Changing a nanobody against a Sutterella transcriptional regulator

The target is a transcriptional regulator from Sutterella, or possibly one domain of it. The binder is a 119-residue nanobody, numbered sequentially along its chain.

Target sequence: MERATFKAVCEFFGSQKKTASALGVTPGAVNHVARGRKKLPLWWCLSIERLTGGAFSREALRPDVPWSAFDRQSVHEKPSWRPDARR

Starting nanobody: QVKLEESGGGLVQAGRSLRLSCAASEHLSSLSTMGWFRQAPGKERESVAVILTSSGYISYADSVKGRFTISRDNAKKTLYLQMNSLKPEDTAVYYCAAKPKSSYGQMSWGQGTQVTVSS

Predicted structure:
């Protein structure tokens, strides 16, 4: 059920390539997550939540994460050391 | 580009209900994404409810789950938002939004309809 959520994110953006562009990551990284080869990174959840206006909340994307234990501001930002394709 | 026209907004007391309608210029089956967003004064626009037609996925904002229901009538080319148990914090301009399946473009937006919930 929750694995299908990230495929729905890609549908929201229009494609895996468009999702990658929106997140500032490679299409390959998006594909690995969509195929279930990698877990959805936490900072992607925050970015997706913001970029979709909350259509996909961090809680919906990674319900296994205890989000209430995190400061929403400190978890919210994309790491600055990952500006491109190597994610 | 799909044209969208919202209606059904207004002033309503807390605890009451409203139903918003959004008439589309084309068949809803030609849209990949359709939904409702809202913007309160001084806040960013946020998703309320979204349907993705390919997967059938429906998303609701946590703040409206159990109170709001998105639905559609394909014959009338109309998207609905049933808003029950309204709260003052639901006060916002509500926008219908949709993206055609054939489009590389952005979401198309209606002009918005004001919903004001008085306590």
């Amino acid at each position: 059920m929750e694995r299908a959520t990230f495929k729905a994110v890609c549908e929201f953006f229009g494609s895996q390539k468009k999702t990658a562009s929106a997140l500032g990551v490679t299409p390959g990284a998006v594909n690995h997550v969509a195929r279930g080869r990698k877990k959805l990174p936490l900072w992607w959840c925050l970015s997706i939540e913001r970029l979709t206006g909350g259509a996909f909340s961090r809680e919906a994307l990674r319900p296994d994460v205890p989000w209430s234990a995190f400061d929403r501001q400190s978890v919210h930002e994309k790491p600055s050391w990952r500006p491109d394709a190597r994610r | 580009q799909v044209k969208l026209e919202e209606s059904g907004g207004g002033l309503v007391q807390a605890g009451r209900s409203l139903r918003l309608s959004c008439a589309a210029s084309e068949h809803l089956s030609s849209l990949s994404t359709m939904g409702w967003f809202r913007q309160a004064p001084g806040k960013e626009r946020e998703s309320v409810a979204v349907i993705l037609t390919s997967s059938g996925y429906i998303s609701y904002a946590d703040s409206v789950k159990g109170r709001f229901t998105i639905s559609r009538d394909n014959a009338k080319k109309t998207l609905y938002l049933q808003m029950n148990s309204l709260k003052p914090e639901d006060t916002a301009v509500y926008y219908c939004a949709a993206k055609p399946k054939s489009s590389y473009g952005q979401m198309s937006w209606g002009q918005g309809t004001q919903v004001t919930v008085s306590s």

The site spans a helical surface bearing the target's A8, E11 and F12, and a loop from G53 to F56. The nanobody meets it mainly through its CDR2 loop, with help from CDR1, CDR3 and the framework. Every structure here is modeled, and every outcome is a prediction rather than a measurement. Each step changes the best design so far and is compared with it.

1. Should we worry that T33V might wreck binding? No, it is predicted to enhance it. Both side chains rest against the target's F12 from CDR1. Valine replaces threonine's hydroxyl with a methyl, which probably suits the nonpolar ring better. V33 carries forward.

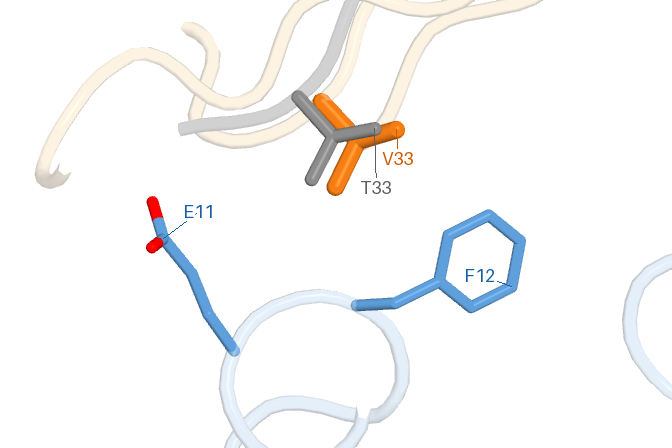
T33V beside the target's E11 and F12, with the old side chain gray, the new one orange and target residues blue. The close-ups each come from a single predicted structure, whose polar contacts are dashed; the text follows the consensus of the predictions, so the two can differ.

2. Do V33Y, T53D, S103E and Y104L together weaken binding? Yes, predicted binding falls sharply, and the model cannot place the nanobody reliably. The binder's V33 lies against the target's F12, while the other replaced residues only graze its E11 or K18. Tyrosine may crowd F12, and aspartate may repel E11, but neither is tested alone.

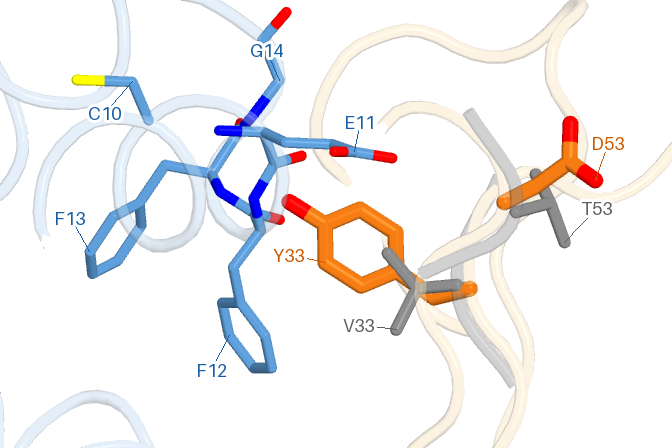
V33Y and T53D, overlaid on the earlier pose, near the target's E11 and F12.

3. Does the variant with S32N, L52D, S55L and S59A outperform the best design so far? No, it is predicted to do far worse, with no dependable pose. Aspartate puts a charge where the binder's L52 nestles against the target's A8, E11 and F12. The binder's S55 and S59 also lose hydroxyls that hydrogen-bond to the target's E11 and A55 backbone, respectively. Any of these could contribute.

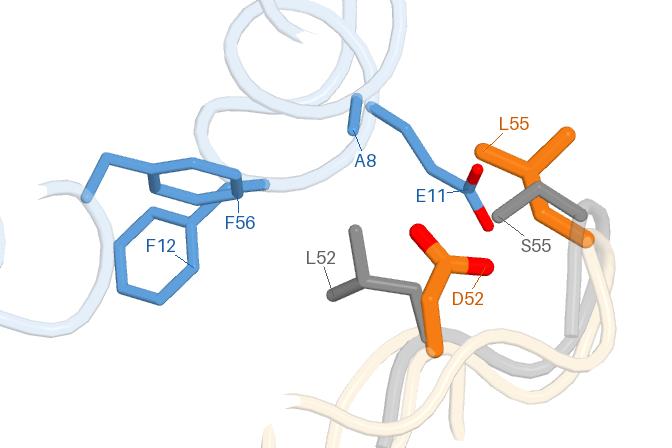
L52D and S55L, overlaid on the earlier pose, near the target's A8, E11, F12 and F56.

4. Is there reason to fear Y57L? Yes, binding is predicted to worsen greatly, and no convincing pose remains. The CDR2 tyrosine lies against the target's A8 and F56. Leucine is hydrophobic too, but may lack the reach and flat face to cover both.

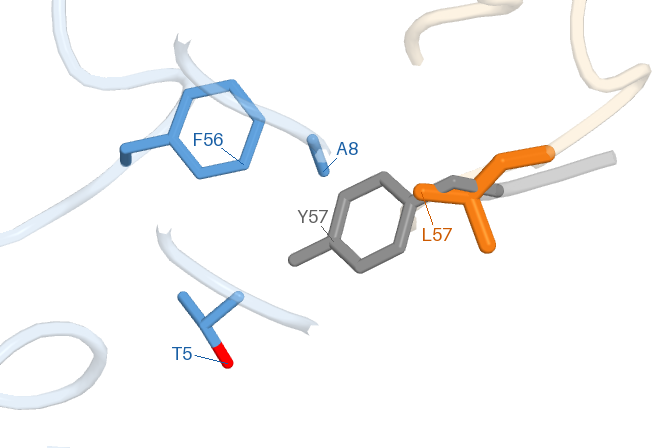
Y57L with the target's T5, A8 and F56.

5. Do T53I, S54T, S55Y and S103R weaken binding? Yes, by a wide margin in the prediction, which leaves the pose uncertain. The binder's S54 and S55 both hydrogen-bond to the target's E11, whereas T53 and S103 have only glancing contacts. Bulkier side chains may disturb that CDR2 turn, though this step cannot single one out.

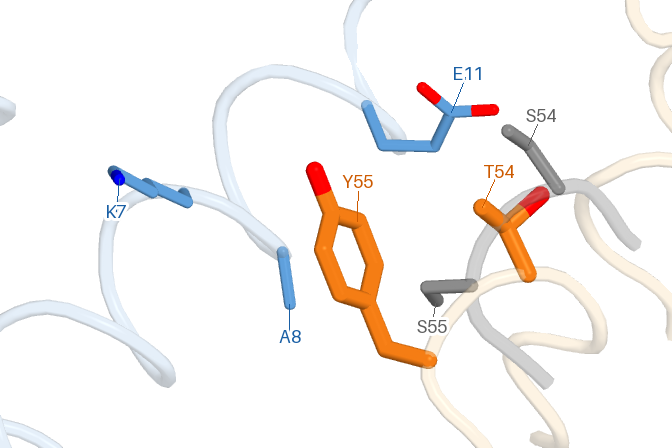
S55Y and S54T near the target's K7, A8 and E11.

6. Does combining S54K, K99Q, S103N and M107F beat the best design so far? No, the two are predicted to perform alike. The binder's K54 keeps the backbone hydrogen bond to the target's E11 and adds packing, while Q99 preserves the bond to the target's F12 backbone. In CDR3, F107 gains contact with F12, and N103 loses a faint one with the target's K18. Gains and losses may cancel, and the set is dropped.

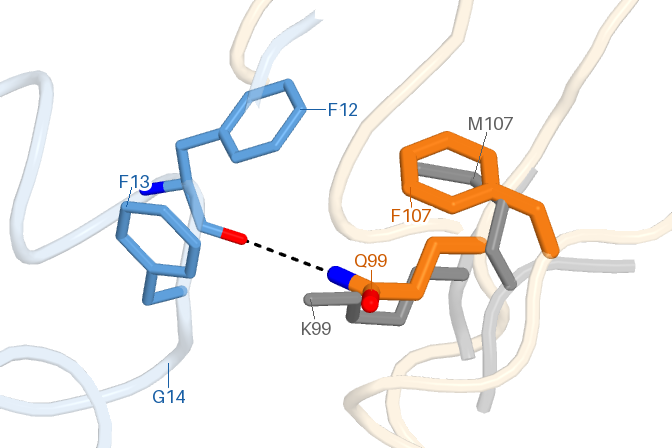
K99Q and M107F near the target's F12, F13 and G14.

7. Might S55G wreck binding? Yes, a large loss is predicted, with no reliable pose. The binder's S55 hydrogen-bonds to the target's E11 through both backbone and side chain. Glycine removes the hydroxyl and may loosen the turn, with nothing to compensate.

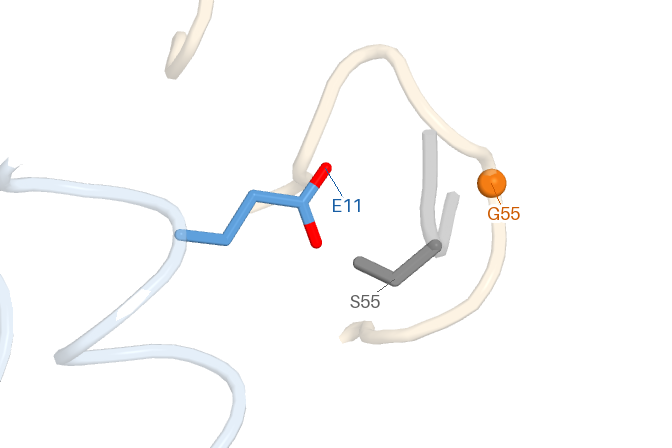
S55G beside the target's E11.

8. Does S55Y alone weaken binding? Yes, drastically in the model, which again settles on no pose. Tyrosine has a hydroxyl, but probably holds it too far out to mimic serine at the target's E11. This change could account for step 5 by itself.

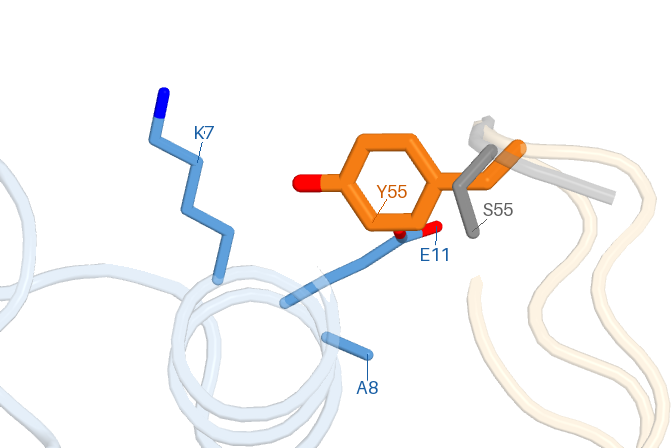
S55Y, overlaid on the earlier pose, near the target's K7, A8 and E11.

9. Does the S59F variant outperform the best design so far? No, it is predicted to underperform. The CDR2 serine's hydrogen bond to the target's A55 backbone gives way to packing on the target's G54 and A55. The binder's S47 gains a bond to the target's T52 backbone, but the exchange apparently does not repay the loss.

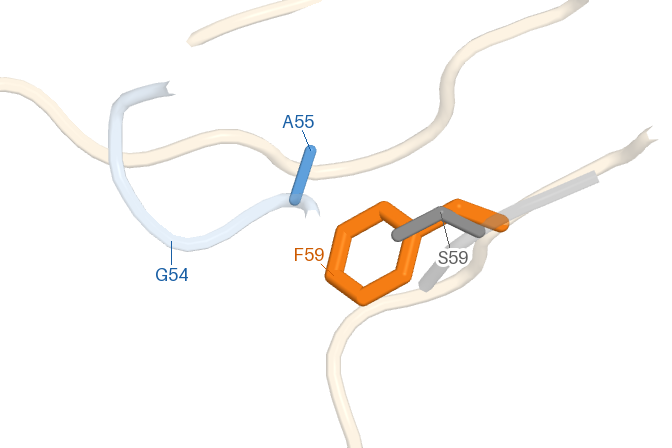
S59F against the target's G54 and A55.

10. Should L52I, S55F, S103N and Y104Q worry us? No, predicted binding stays about level. The binder's I52 keeps leucine's contacts and also reaches the target's F56. F55 trades hydrogen bonds for packing on the target's K7, A8 and E11, and the backbone of Q104 bonds to the target's K18. The binder's S54 and K99 lose their hydrogen bonds, while S32, F37 and V50 gain packing. Serine at binder position 55 is therefore replaceable in this setting, perhaps because the interface rearranges. The set is not kept.

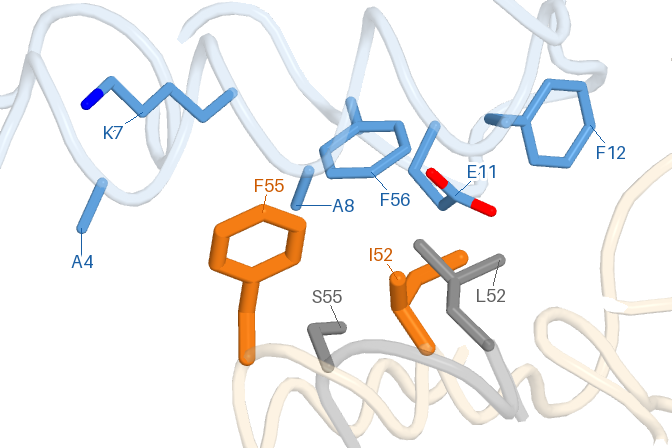
L52I and S55F near the target's K7, A8, E11, F12 and F56.

11. Does S54K alone weaken binding? No, it is predicted to strengthen it. The CDR2 backbone keeps its hydrogen bond to the target's E11, and the longer side chain now lies against that glutamate. Opposite charges may help, although no salt bridge appears. The companion changes in step 6 seem to have masked this benefit. K54 carries forward.

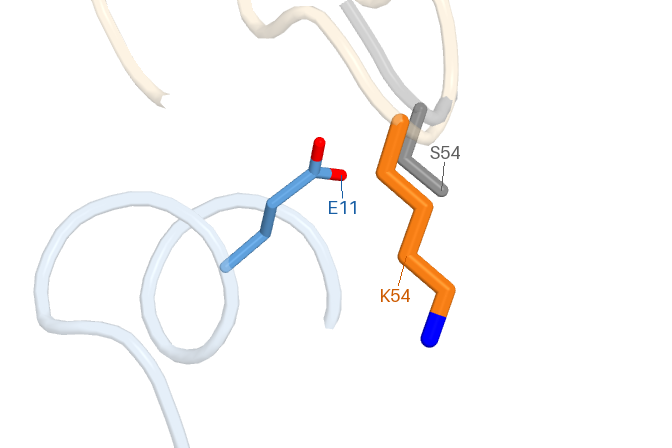
S54K beside the target's E11.

12. Can Y57G improve on the best design so far? No, its predicted binding is far poorer, and its placement is unreliable. Glycine leaves no side chain to cover the target's A8 and F56. Together with Y57L, this suggests that the ring provides important packing.

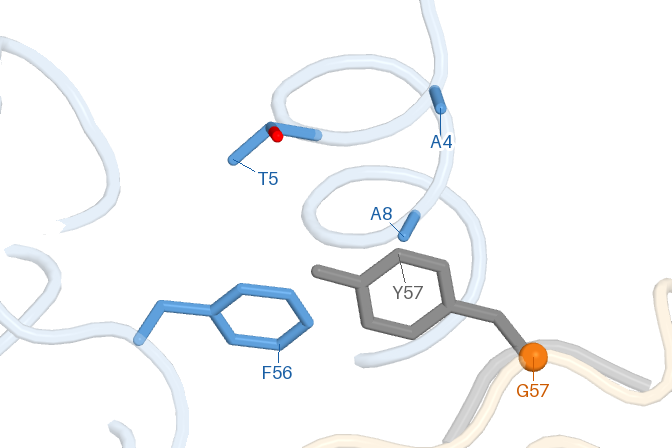
Y57G, overlaid on the earlier pose, near the target's T5, A8 and F56.

13. Should we fear that M34L, P100L, S103N and M107F will spoil binding? No, they are predicted to enhance it. The binder's F107 settles against the target's F12, where methionine has no lasting contact, while L34, L100 and N103 make no consistent contact with the target. Ring-on-ring packing is a plausible reason, but it also appears in step 6 without a net gain, and the other changes might shape the loops. All four carry forward.

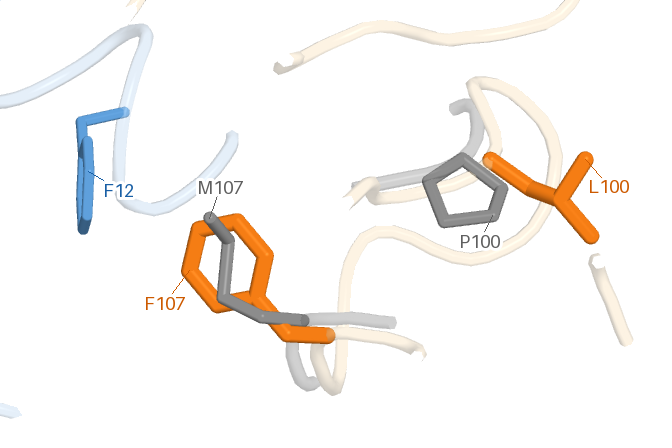
M107F and P100L with the target's F12.

14. Does L52R weaken binding? Yes, severely in the prediction, with no trustworthy pose. The CDR2 leucine fits among the target's A8, E11 and F12. Despite the nearby glutamate, arginine is probably too long and polar for this largely nonpolar spot.

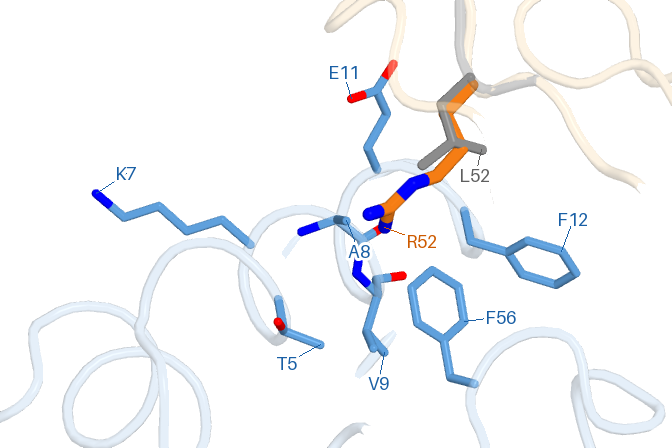
L52R, overlaid on the earlier pose, near the target's A8, E11, F12 and F56.

15. Does the L52P variant outperform the best design so far? No, it is predicted to fall far short. Proline still touches the target's A8 and E11 but loses F12, which the binder's framework residue F37 now contacts. Shorter reach and a constrained backbone may both hurt, so being nonpolar seems insufficient here.

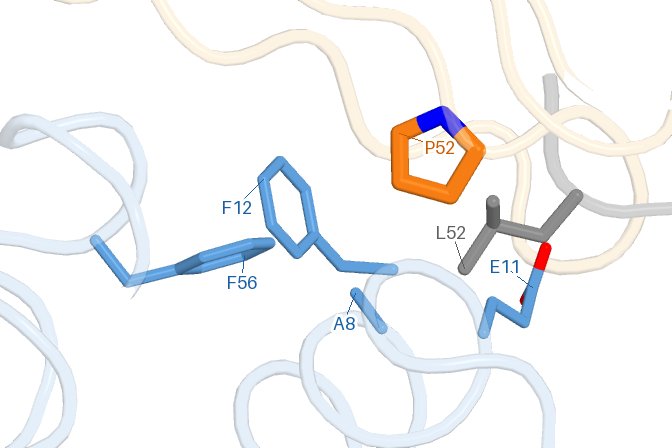
L52P near the target's A8, E11, F12 and F56.

16. Could Y57T, S59T, Y104W and F107Y harm binding? Yes, it is predicted to worsen. The binder's T57 only brushes the target's A8, and T59 exchanges the bond to the target's A55 backbone for packing on F56. W104 merely grazes the target's K18, whereas tyrosine lies against both G14 and K18. The binder's Y107 keeps its packing on F12 and adds a hydrogen bond to that residue's backbone. The losses seem to dominate, but no change is isolated.

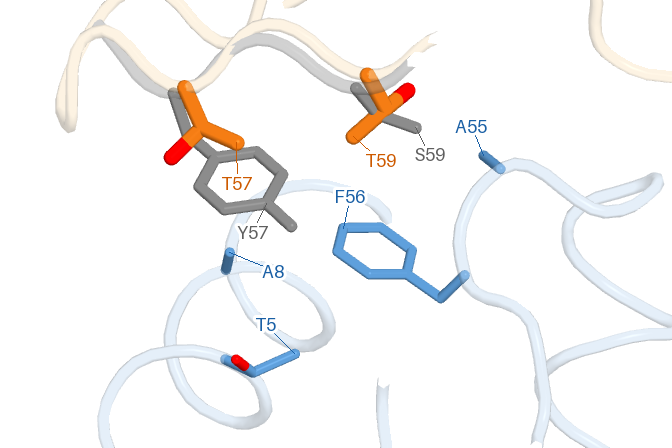
Y57T and S59T near the target's T5, A8, A55 and F56.

The best design overall comes from step 13 and carries T33V, M34L, S54K, P100L, S103N and M107F. It is predicted to bind far better than the starting nanobody, with moderate confidence in the modeled interface.

Final nanobody: QVKLEESGGGLVQAGRSLRLSCAASEHLSSLSVLGWFRQAPGKERESVAVILTKSGYISYADSVKGRFTISRDNAKKTLYLQMNSLKPEDTAVYYCAAKLKSNYGQFSWGQGTQVTVSS

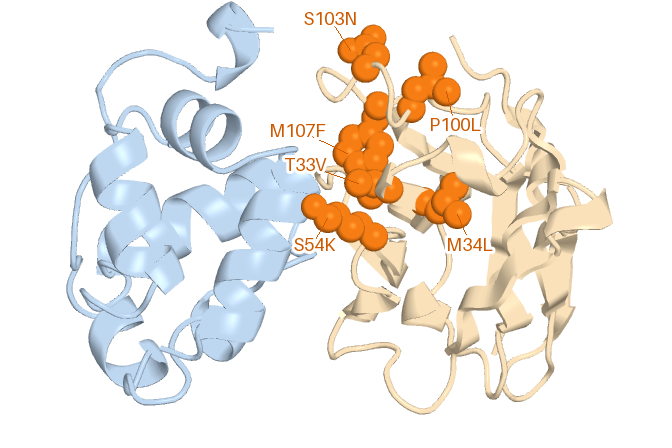
The final complex, with the target pale blue, the binder pale orange and side chains that differ from the start as orange spheres.

What does this target want from a binder? The predictions favor nonpolar cover for its F12, supplied by the binder's V33, V50, L52 and F107, although F107 is never tested alone. Binder position 52 appears to need a branched hydrophobic side chain, and position 57 does best with tyrosine across the target's A8 and F56. At the target's E11, they favor lysine at binder position 54 and serine at 55, where phenylalanine is tolerated only in a combination.

The favored design also keeps hydrogen bonds from the binder's S47, S59 and K99 to the backbone of the target's G53, A55 and F12, respectively, and lays Y104 against the target's G14 and K18. The predictions argue against arginine or proline at binder position 52, a lone glycine or tyrosine substitution at 55, a smaller side chain at 57, and phenylalanine at 59.